# Reshaping a nanobody against an LprI-like protein

The target is the lysozyme inhibitor LprI-like N-terminal domain-containing protein from Novosphingobium sp. KN65.2.

Target sequence: MRAKNLGILGKVNPMAEPMTNYEMKVAQGEQLAVAETQLQSVLTDLESELSSLEIEALRQVQSQWRAYRDGLRNFAMRRYDGGTNASLAGIAAALQETRRRTNELLQEISDRTIERRP

Starting nanobody, numbered sequentially along the chain: QVQLQESGGGLVQPGGSLRLSCAASGFDSSIKTMGWFRQAPGKEREFVAASWRRARVSNYADSVKGRFTISTDNAKNTVYLQMNSLNSGDTAVYYCAASSSTNLYSTGPSDMDYWGQGTQVTVSS

Predicted complex (target, then binder):
């Protein structure tokens, strides 16, 4: 297999090639990092509306949630026998769950506004 | 009846800056996000940036990250788009949009409930 798919050798192939698994892993990892930053921003905003006791309770929930997300990632990785495919599946599961949690917390902020007069 | 009115468009040189404003009237408290889309000639309307009004969280199209900043003045029900380091690819009609959705990742035009009439931004060549 010389230079049939030159994407490995520095992208000199003029044909439209699908992204390699490695390139997809890097792209999804960057998306996960952005999603984690967005989640932290929403948590900070929610905490600004909470009492000290509520903040402690929320942090306990987030600790349990983080363990849950890590479990989802590991479970998704087990569909494969290692390597880049397992890593891809794990990152995708973590990304999806991180985004889902962010939207859930945004809904919590919205629900508190409805129940409390501004 | 929510009405969105954009302002601040105009002609600017490459590398320049421009600030867009969008004022909402008739604002319904169910509106959770406000943001900006743009449409260049011959292209589909595309997402630029959005801000969730109650949280200090924003989402940006990759093509504008680091150059554009969305912000809000909730007392005036107004959203702003600061556009820096403009280039010819930024030439478009910019539309203000608003949604009752809390989903930060819903960035399609069909996800928006209200639209402004648009303001032209032209980056001279």
């Amino acid at each position: 297999m010389r230079a049939k798919n030159l994407g490995i050798l520095g992208k000199v192939n003029p044909m439209a090639e699908p992204m390699t698994n490695y390139e997809m892993k890097v792209a999804q990892g960057e998306q996960l990092a952005v999603a984690e930053t967005q989640l932290q921003s929403v948590l900070t905003d929610l905490e600004s509306e909470l009492s000290s006791l509520e903040i402690e309770a929320l942090r306990q929930v987030q600790s349990q949630w983080r363990a849950y997300r890590d479990g989802l990632r590991n479970f998704a990785m087990r569909r494969y026998d290692g390597g880049t495919n397992a890593s891809l599946a794990g990152i995708a599961a973590a990304l999806q769950e991180t985004r889902r949690r962010t939207n859930e917390l945004l809904q919590e902020i919205s629900d508190r506004t409805i129940e409390r007069r501004p | 009846q929510v009405q969105l009115q954009e302002s601040g468009g105009g002609l600017v040189q490459p590398g320049g800056s421009l600030r867009l404003s969008c004022a909402a009237s008739g604002f319904d408290s169910s509106i959770k996000t406000m943001g900006w889309f743009r449409q260049a000639p011959g292209k589909e309307r595309e997402f630029v940036a959005a801000s969730w009004r109650r949280a200090r969280v924003s989402n940006y199209a990759d093509s504008v990250k680091g150059r554009f900043t969305i912000s809000t003045d909730n007392a005036k029900n107004t959203v702003y788009l600061q556009m820096n380091s403009l280039n010819s690819g930024d030439t478009a009609v910019y539309y203000c949009a608003a949604s009752s959705s809390t989903n930060l990742y819903s960035t399609g035009p069909s996800d928006m409930d209200y639209w402004g009439q648009g303001t032209q931004v032209t980056v001279s060549s």

Nothing here has been tested at the bench, so every structure and every change in binding is a computed prediction.

## Trial 1: Positions 103 and 104

Histidine in place of Asn103 and tyrosine in place of Leu104, both in the nanobody's CDR3, give a far poorer predicted binder than the starting design, our initial reference. Both original residues hydrogen-bond to the target's own Asn103, the leucine through its backbone, and Leu104 also rests against target Gln38. The variant cannot be placed reliably. Two adjacent rings may crowd the site, but neither swap can be singled out.

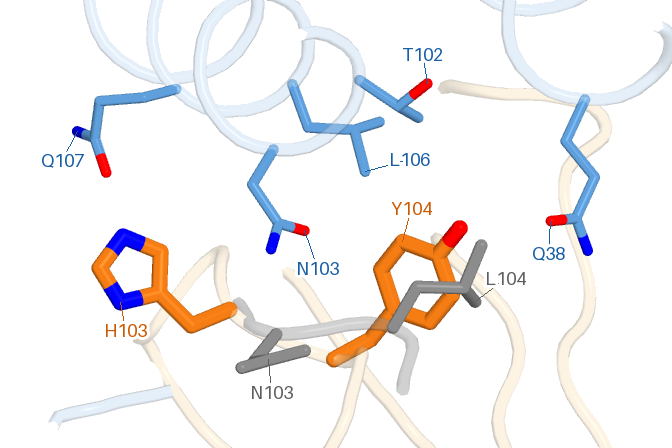
The His103 and Tyr104 swaps, with old side chains in gray, new ones in orange, and target Gln38, Thr102, Asn103, Leu106 and Gln107 in blue. These views use one predicted model apiece and draw its polar contacts as dashes; some don't hold up in repeat predictions, and the text doesn't count them.

## Trial 2: Position 103

Arginine in place of the nanobody's Asn103 is predicted to weaken binding. The short asparagine packs against and hydrogen-bonds to target Asn103, whereas the arginine variant has no dependable bound structure. A compact, neutral amide plausibly suits this close pairing better than a long, charged chain.

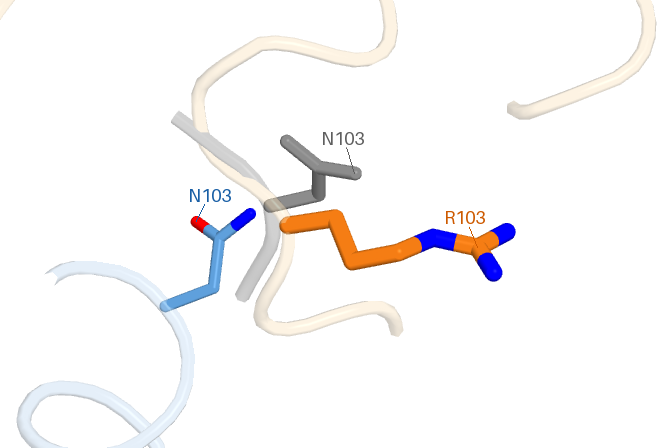
Arginine replacing binder Asn103, beside target Asn103.

## Trial 3: Position 56

With threonine in place of Arg56, in CDR2, the modelled interface improves. Arginine lies against target Asp45, but hydrogen-bonds to it and to target Ser41 only through the backbone. Threonine keeps the packing and the backbone bond to Asp45, and its hydroxyl reaches both residues. A short, well-placed donor seems more useful here than a positive charge. This design becomes the reference.

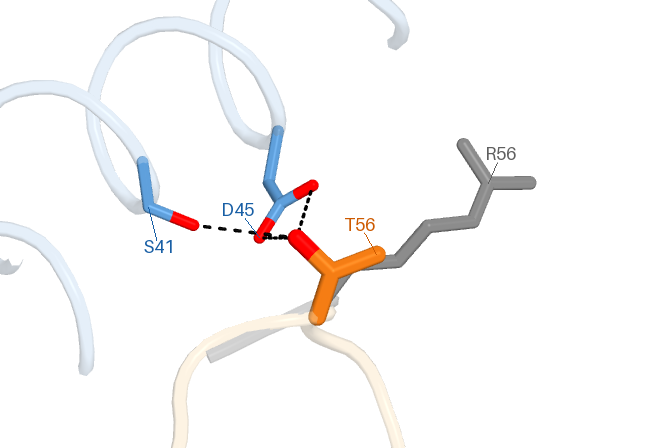
Threonine replacing Arg56, with target Ser41 and Asp45.

## Trial 4: Positions 52 and 55

Histidine in place of Trp52, together with serine in place of Ala55, comes out ahead in the prediction. In CDR2, histidine keeps tryptophan's contact with target Leu106 and hydrogen-bonds to target Ser110, which tryptophan only leaned on. The nanobody's Lys32, in CDR1, shifts from bonding with Ser110 to packing against it.

Serine turns alanine's simple contact with target Asp45 into a hydrogen bond. Either new polar partner could account for the gain, and both swaps enter the reference.

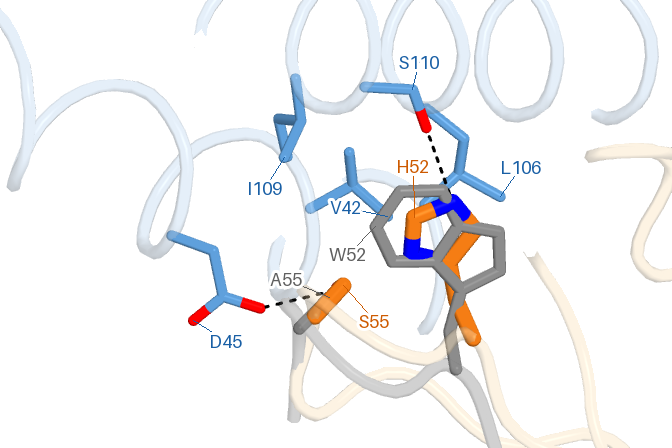
The His52 and Ser55 swaps, with target Val42, Asp45, Leu106, Ile109 and Ser110.

## Trial 5: Position 105

Phenylalanine in place of Tyr105, in CDR3, leaves predicted binding about the same. The ring still lies against target Gln38, Arg99, Thr102 and Asn103, and only the hydrogen bond to Gln38 goes. Tyrosine's hydroxyl therefore appears to add little. The reference keeps Tyr105.

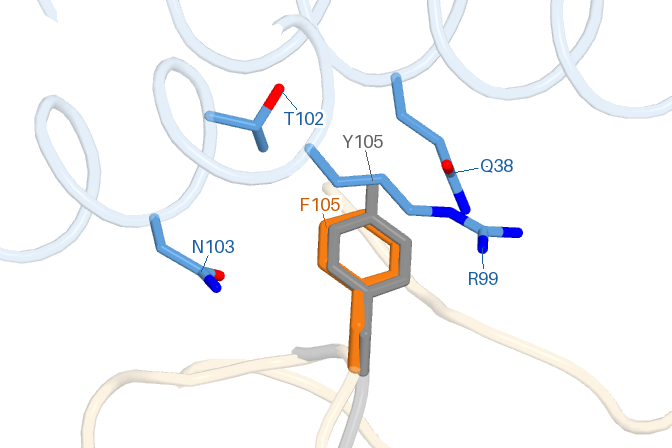
Phenylalanine replacing Tyr105, with target Gln38, Arg99, Thr102 and Asn103.

## Trial 6: Position 105

Glycine in place of Tyr105 is expected to make a much weaker binder. It removes the whole side chain that spans the target's Gln38, Arg99, Thr102 and Asn103, and no trustworthy complex emerges. Since phenylalanine is tolerated, losing the ring is a likelier cause than losing the hydroxyl.

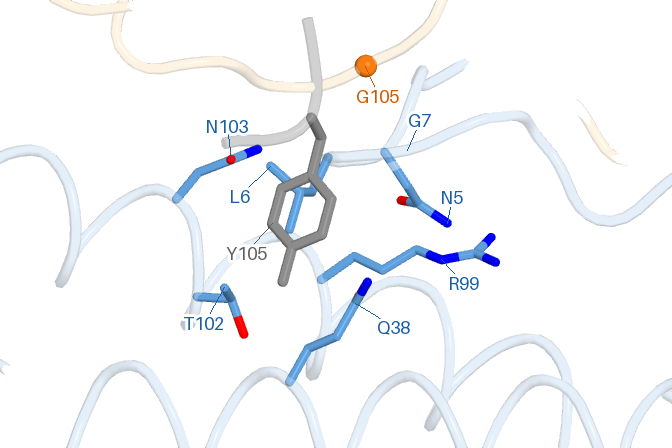
Glycine replacing Tyr105, with target residues including Gln38, Arg99, Thr102 and Asn103.

## Trial 7: Position 54

Serine in place of Arg54, in CDR2, makes no real difference to the prediction. Arginine forms a salt bridge with target Glu49, packs against target Ile109 and hydrogen-bonds to its backbone. Serine merely grazes target Ile109 and Thr113, and the nanobody's Arg53 now sits near the like-charged target Arg117. The contacts do not explain why this costs so little. Arg54 stays.

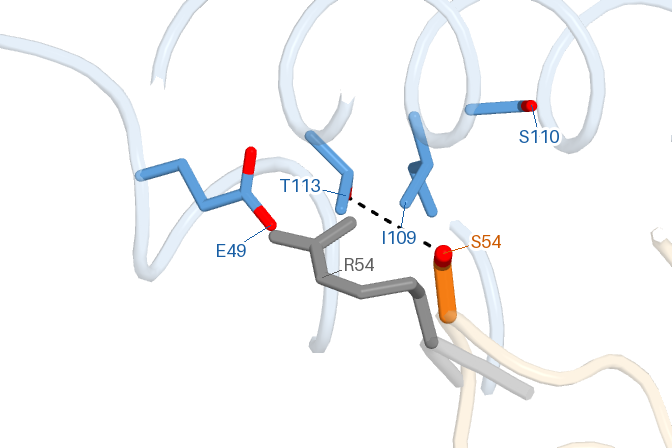
Serine replacing Arg54, with target Glu49, Ile109, Ser110 and Thr113.

## Trial 8: Position 105

Arginine in place of Tyr105 falls far behind in the prediction. Tyrosine's packing and its bond to target Gln38 give way to an uncertain binding position. Arginine is large, but its flexible chain is probably a poor substitute for an aromatic face, and it would bring positive charge close to target Arg99.

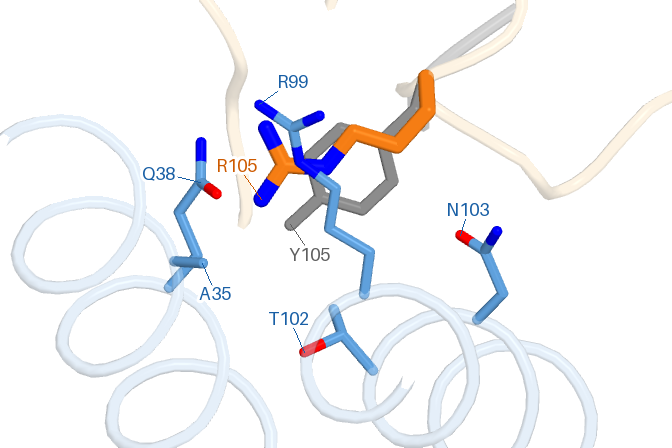
Arginine replacing Tyr105, overlaid on the earlier design's pose, with target Ala35, Gln38, Arg99, Thr102 and Asn103.

## Trial 9: Position 105

With valine in place of Tyr105, the modelled interface deteriorates sharply. As with glycine and arginine, the nanobody finds no convincing placement. Hydrophobicity alone seems insufficient, as a short, branched side chain is unlikely to cover the target surface from Gln38 across to Arg99 the way a ring does.

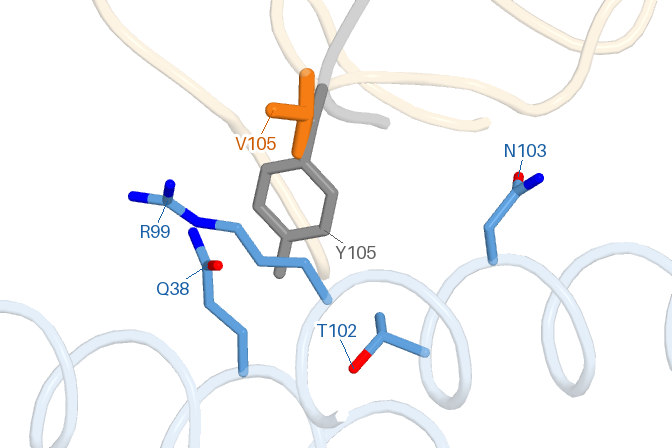
Valine replacing Tyr105, with target Gln38, Arg99, Thr102 and Asn103.

## Trial 10: Position 56

Asparagine in place of Thr56 yields a poorer predicted binder. Threonine packs against target Asp45 and bonds to it through both side chain and backbone, while asparagine holds no lasting contact. The neighbouring Ser55 also loses its bond to Asp45, although the nanobody's Leu104 picks up contact with target Leu106. Threonine's particular shape, beyond its polarity, may help seat this loop.

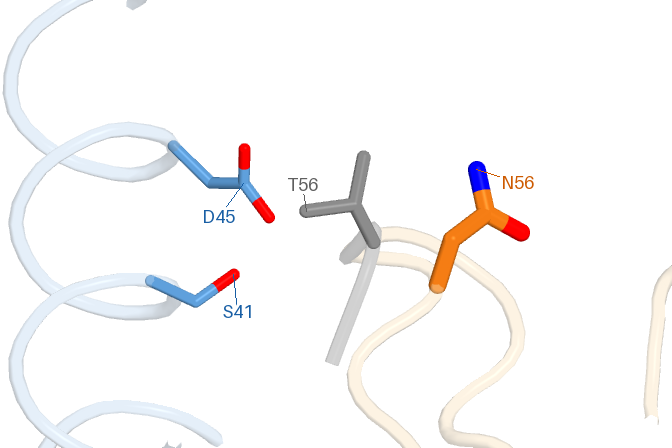
Asparagine replacing Thr56, with target Ser41 and Asp45.

## Trial 11: Position 58

Threonine in place of Ser58, in CDR2, is predicted to strengthen binding. Both residues make the same backbone hydrogen bond to target Gln38, so the contacts offer no explanation. Threonine's branched side chain may steady the local backbone, though that is conjecture. Thr58 joins the reference.

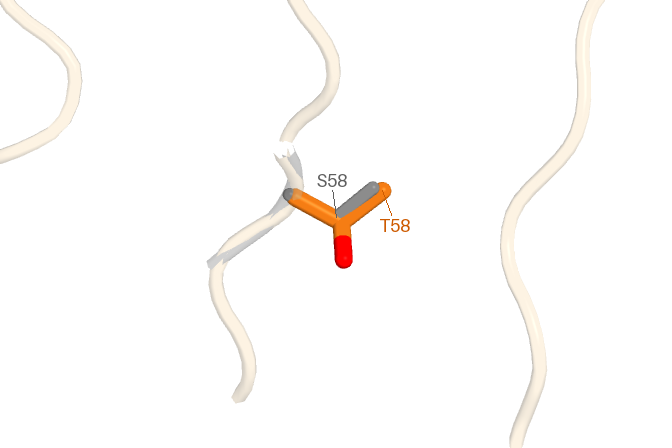
Threonine replacing Ser58, with no target residue near enough to be drawn.

## Trial 12: Position 55

Isoleucine in place of Ser55 makes a far poorer predicted binder. It packs against target Val42 and Asp45 but cannot supply serine's hydrogen bond to the aspartate. Nearby, the nanobody's Thr56 loses its backbone bond to Asp45, and Arg54 leaves target Ile109 and gains a salt bridge with Asp45.

New hydrogen bonds, from binder Thr58 to target Gln38 and from binder Thr102 to target Asn103, do not make up for it. Alanine also lacks a hydroxyl yet fitted here earlier, so isoleucine's bulk probably contributes by displacing the loop.

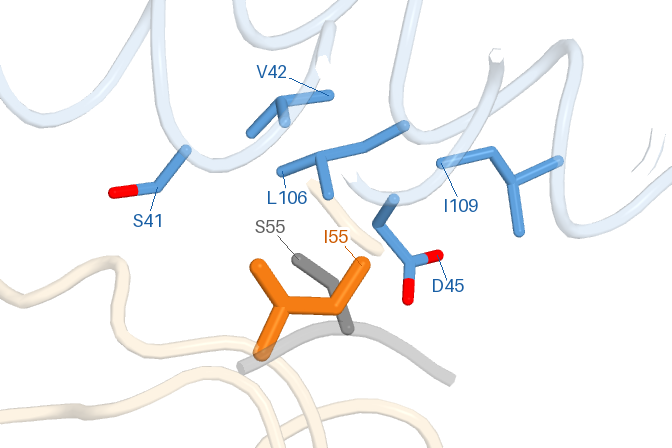
Isoleucine replacing Ser55, with target Ser41, Val42, Asp45, Leu106 and Ile109.

## Trial 13: Position 104

With phenylalanine in place of Leu104, the nanobody is expected to be a stronger binder. The backbone bond to target Asn103 remains, and the ring adds packing against target Leu106, a natural hydrophobic partner. That apparently outweighs what is lost, as binder Val57 releases target Ser41 and binder Thr102 releases target Leu106 and Gln107. Phe104 is carried into the reference.

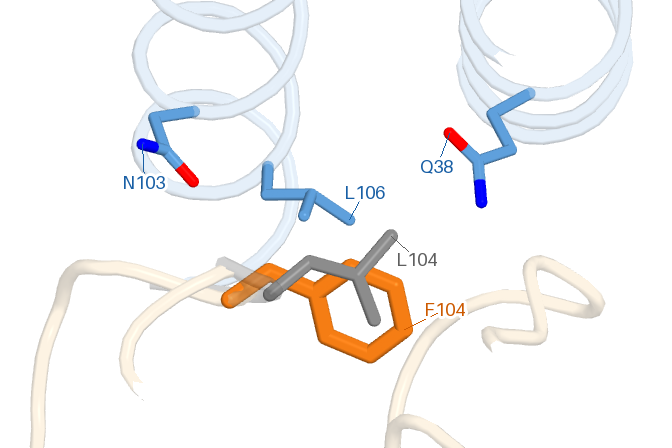
Phenylalanine replacing Leu104, with target Gln38, Asn103 and Leu106.

## Trial 14: Positions 104 and 105

Tyrosine in place of Phe104, paired with valine in place of Tyr105, comes out far behind in the prediction. Tyr104 keeps phenylalanine's contacts, adds packing against target Gln38, Thr102 and Asn103, and hydrogen-bonds to Gln38. Val105 touches only target Arg99, giving up tyrosine's hold on target Gln38 and Thr102.

Extra packing by the nanobody's Lys32 and Thr102 does not rescue the design. Valine is the likelier cause, given its showing alone, and a tyrosine next door apparently cannot replace the ring at 105.

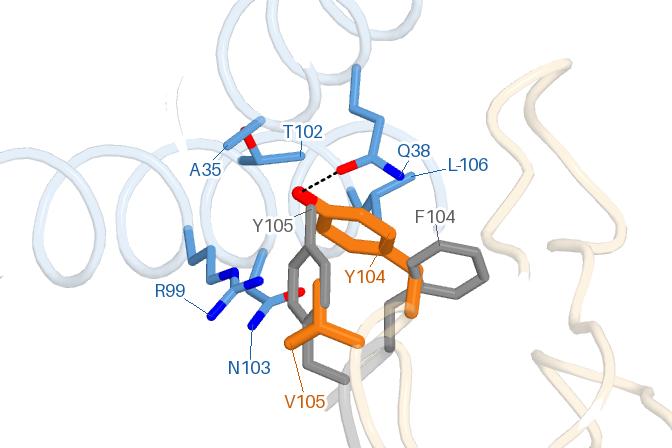
The Tyr104 and Val105 swaps, with target Ala35, Gln38, Arg99, Thr102, Asn103 and Leu106.

## Trial 15: Position 54

Serine in place of Arg54, now alongside Thr58 and Phe104, again leaves predicted binding essentially unchanged. The salt bridge to target Glu49 and the grip on target Ile109 disappear, with serine only brushing target Ile109 and Ser110. Arginine's contacts may be too exposed to water to contribute much. The reference keeps Arg54.

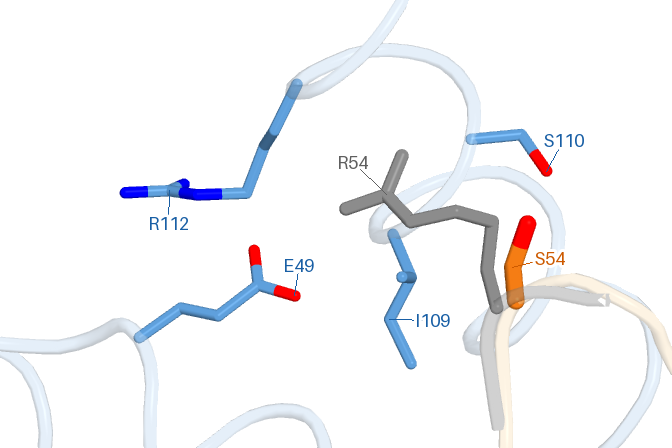
Serine replacing Arg54, with target Glu49, Ile109, Ser110 and Arg112.

## What this target wants

The best design is the one from trial 13, carrying His52, Ser55, Thr56, Thr58 and Phe104. It is a far better predicted binder than the start, and its interface is modelled with confidence.

Final sequence: QVQLQESGGGLVQPGGSLRLSCAASGFDSSIKTMGWFRQAPGKEREFVAASHRRSTVTNYADSVKGRFTISTDNAKNTVYLQMNSLNSGDTAVYYCAASSSTNFYSTGPSDMDYWGQGTQVTVSS

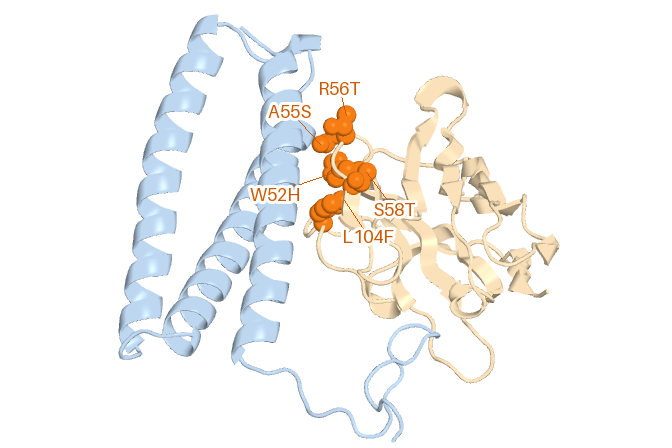
The final complex, with the target in pale blue, the binder in pale orange and side chains that differ from the start as orange spheres.

On this helical surface, the predictions favor aromatic rings in CDR3. Position 105 takes tyrosine or phenylalanine against target Gln38, Arg99 and Thr102, while phenylalanine at 104 reaches target Leu106. Asparagine remains the preferred residue at binder position 103, where it pairs with target Asn103.

In CDR2, they favor small hydroxyl side chains, Ser55 and Thr56, facing target Asp45, along with threonine at 58. His52 and Val57 meet target Leu106, and Val57, Asn59 and the backbone of Thr58 engage target Gln38. The individual value of His52, Val57 and Asn59 is untested, and Arg54's salt bridge appears dispensable.

The predictions argue against glycine, valine or arginine at 105, arginine at 103, a bulky hydrophobic residue such as isoleucine at 55, and asparagine or arginine at 56.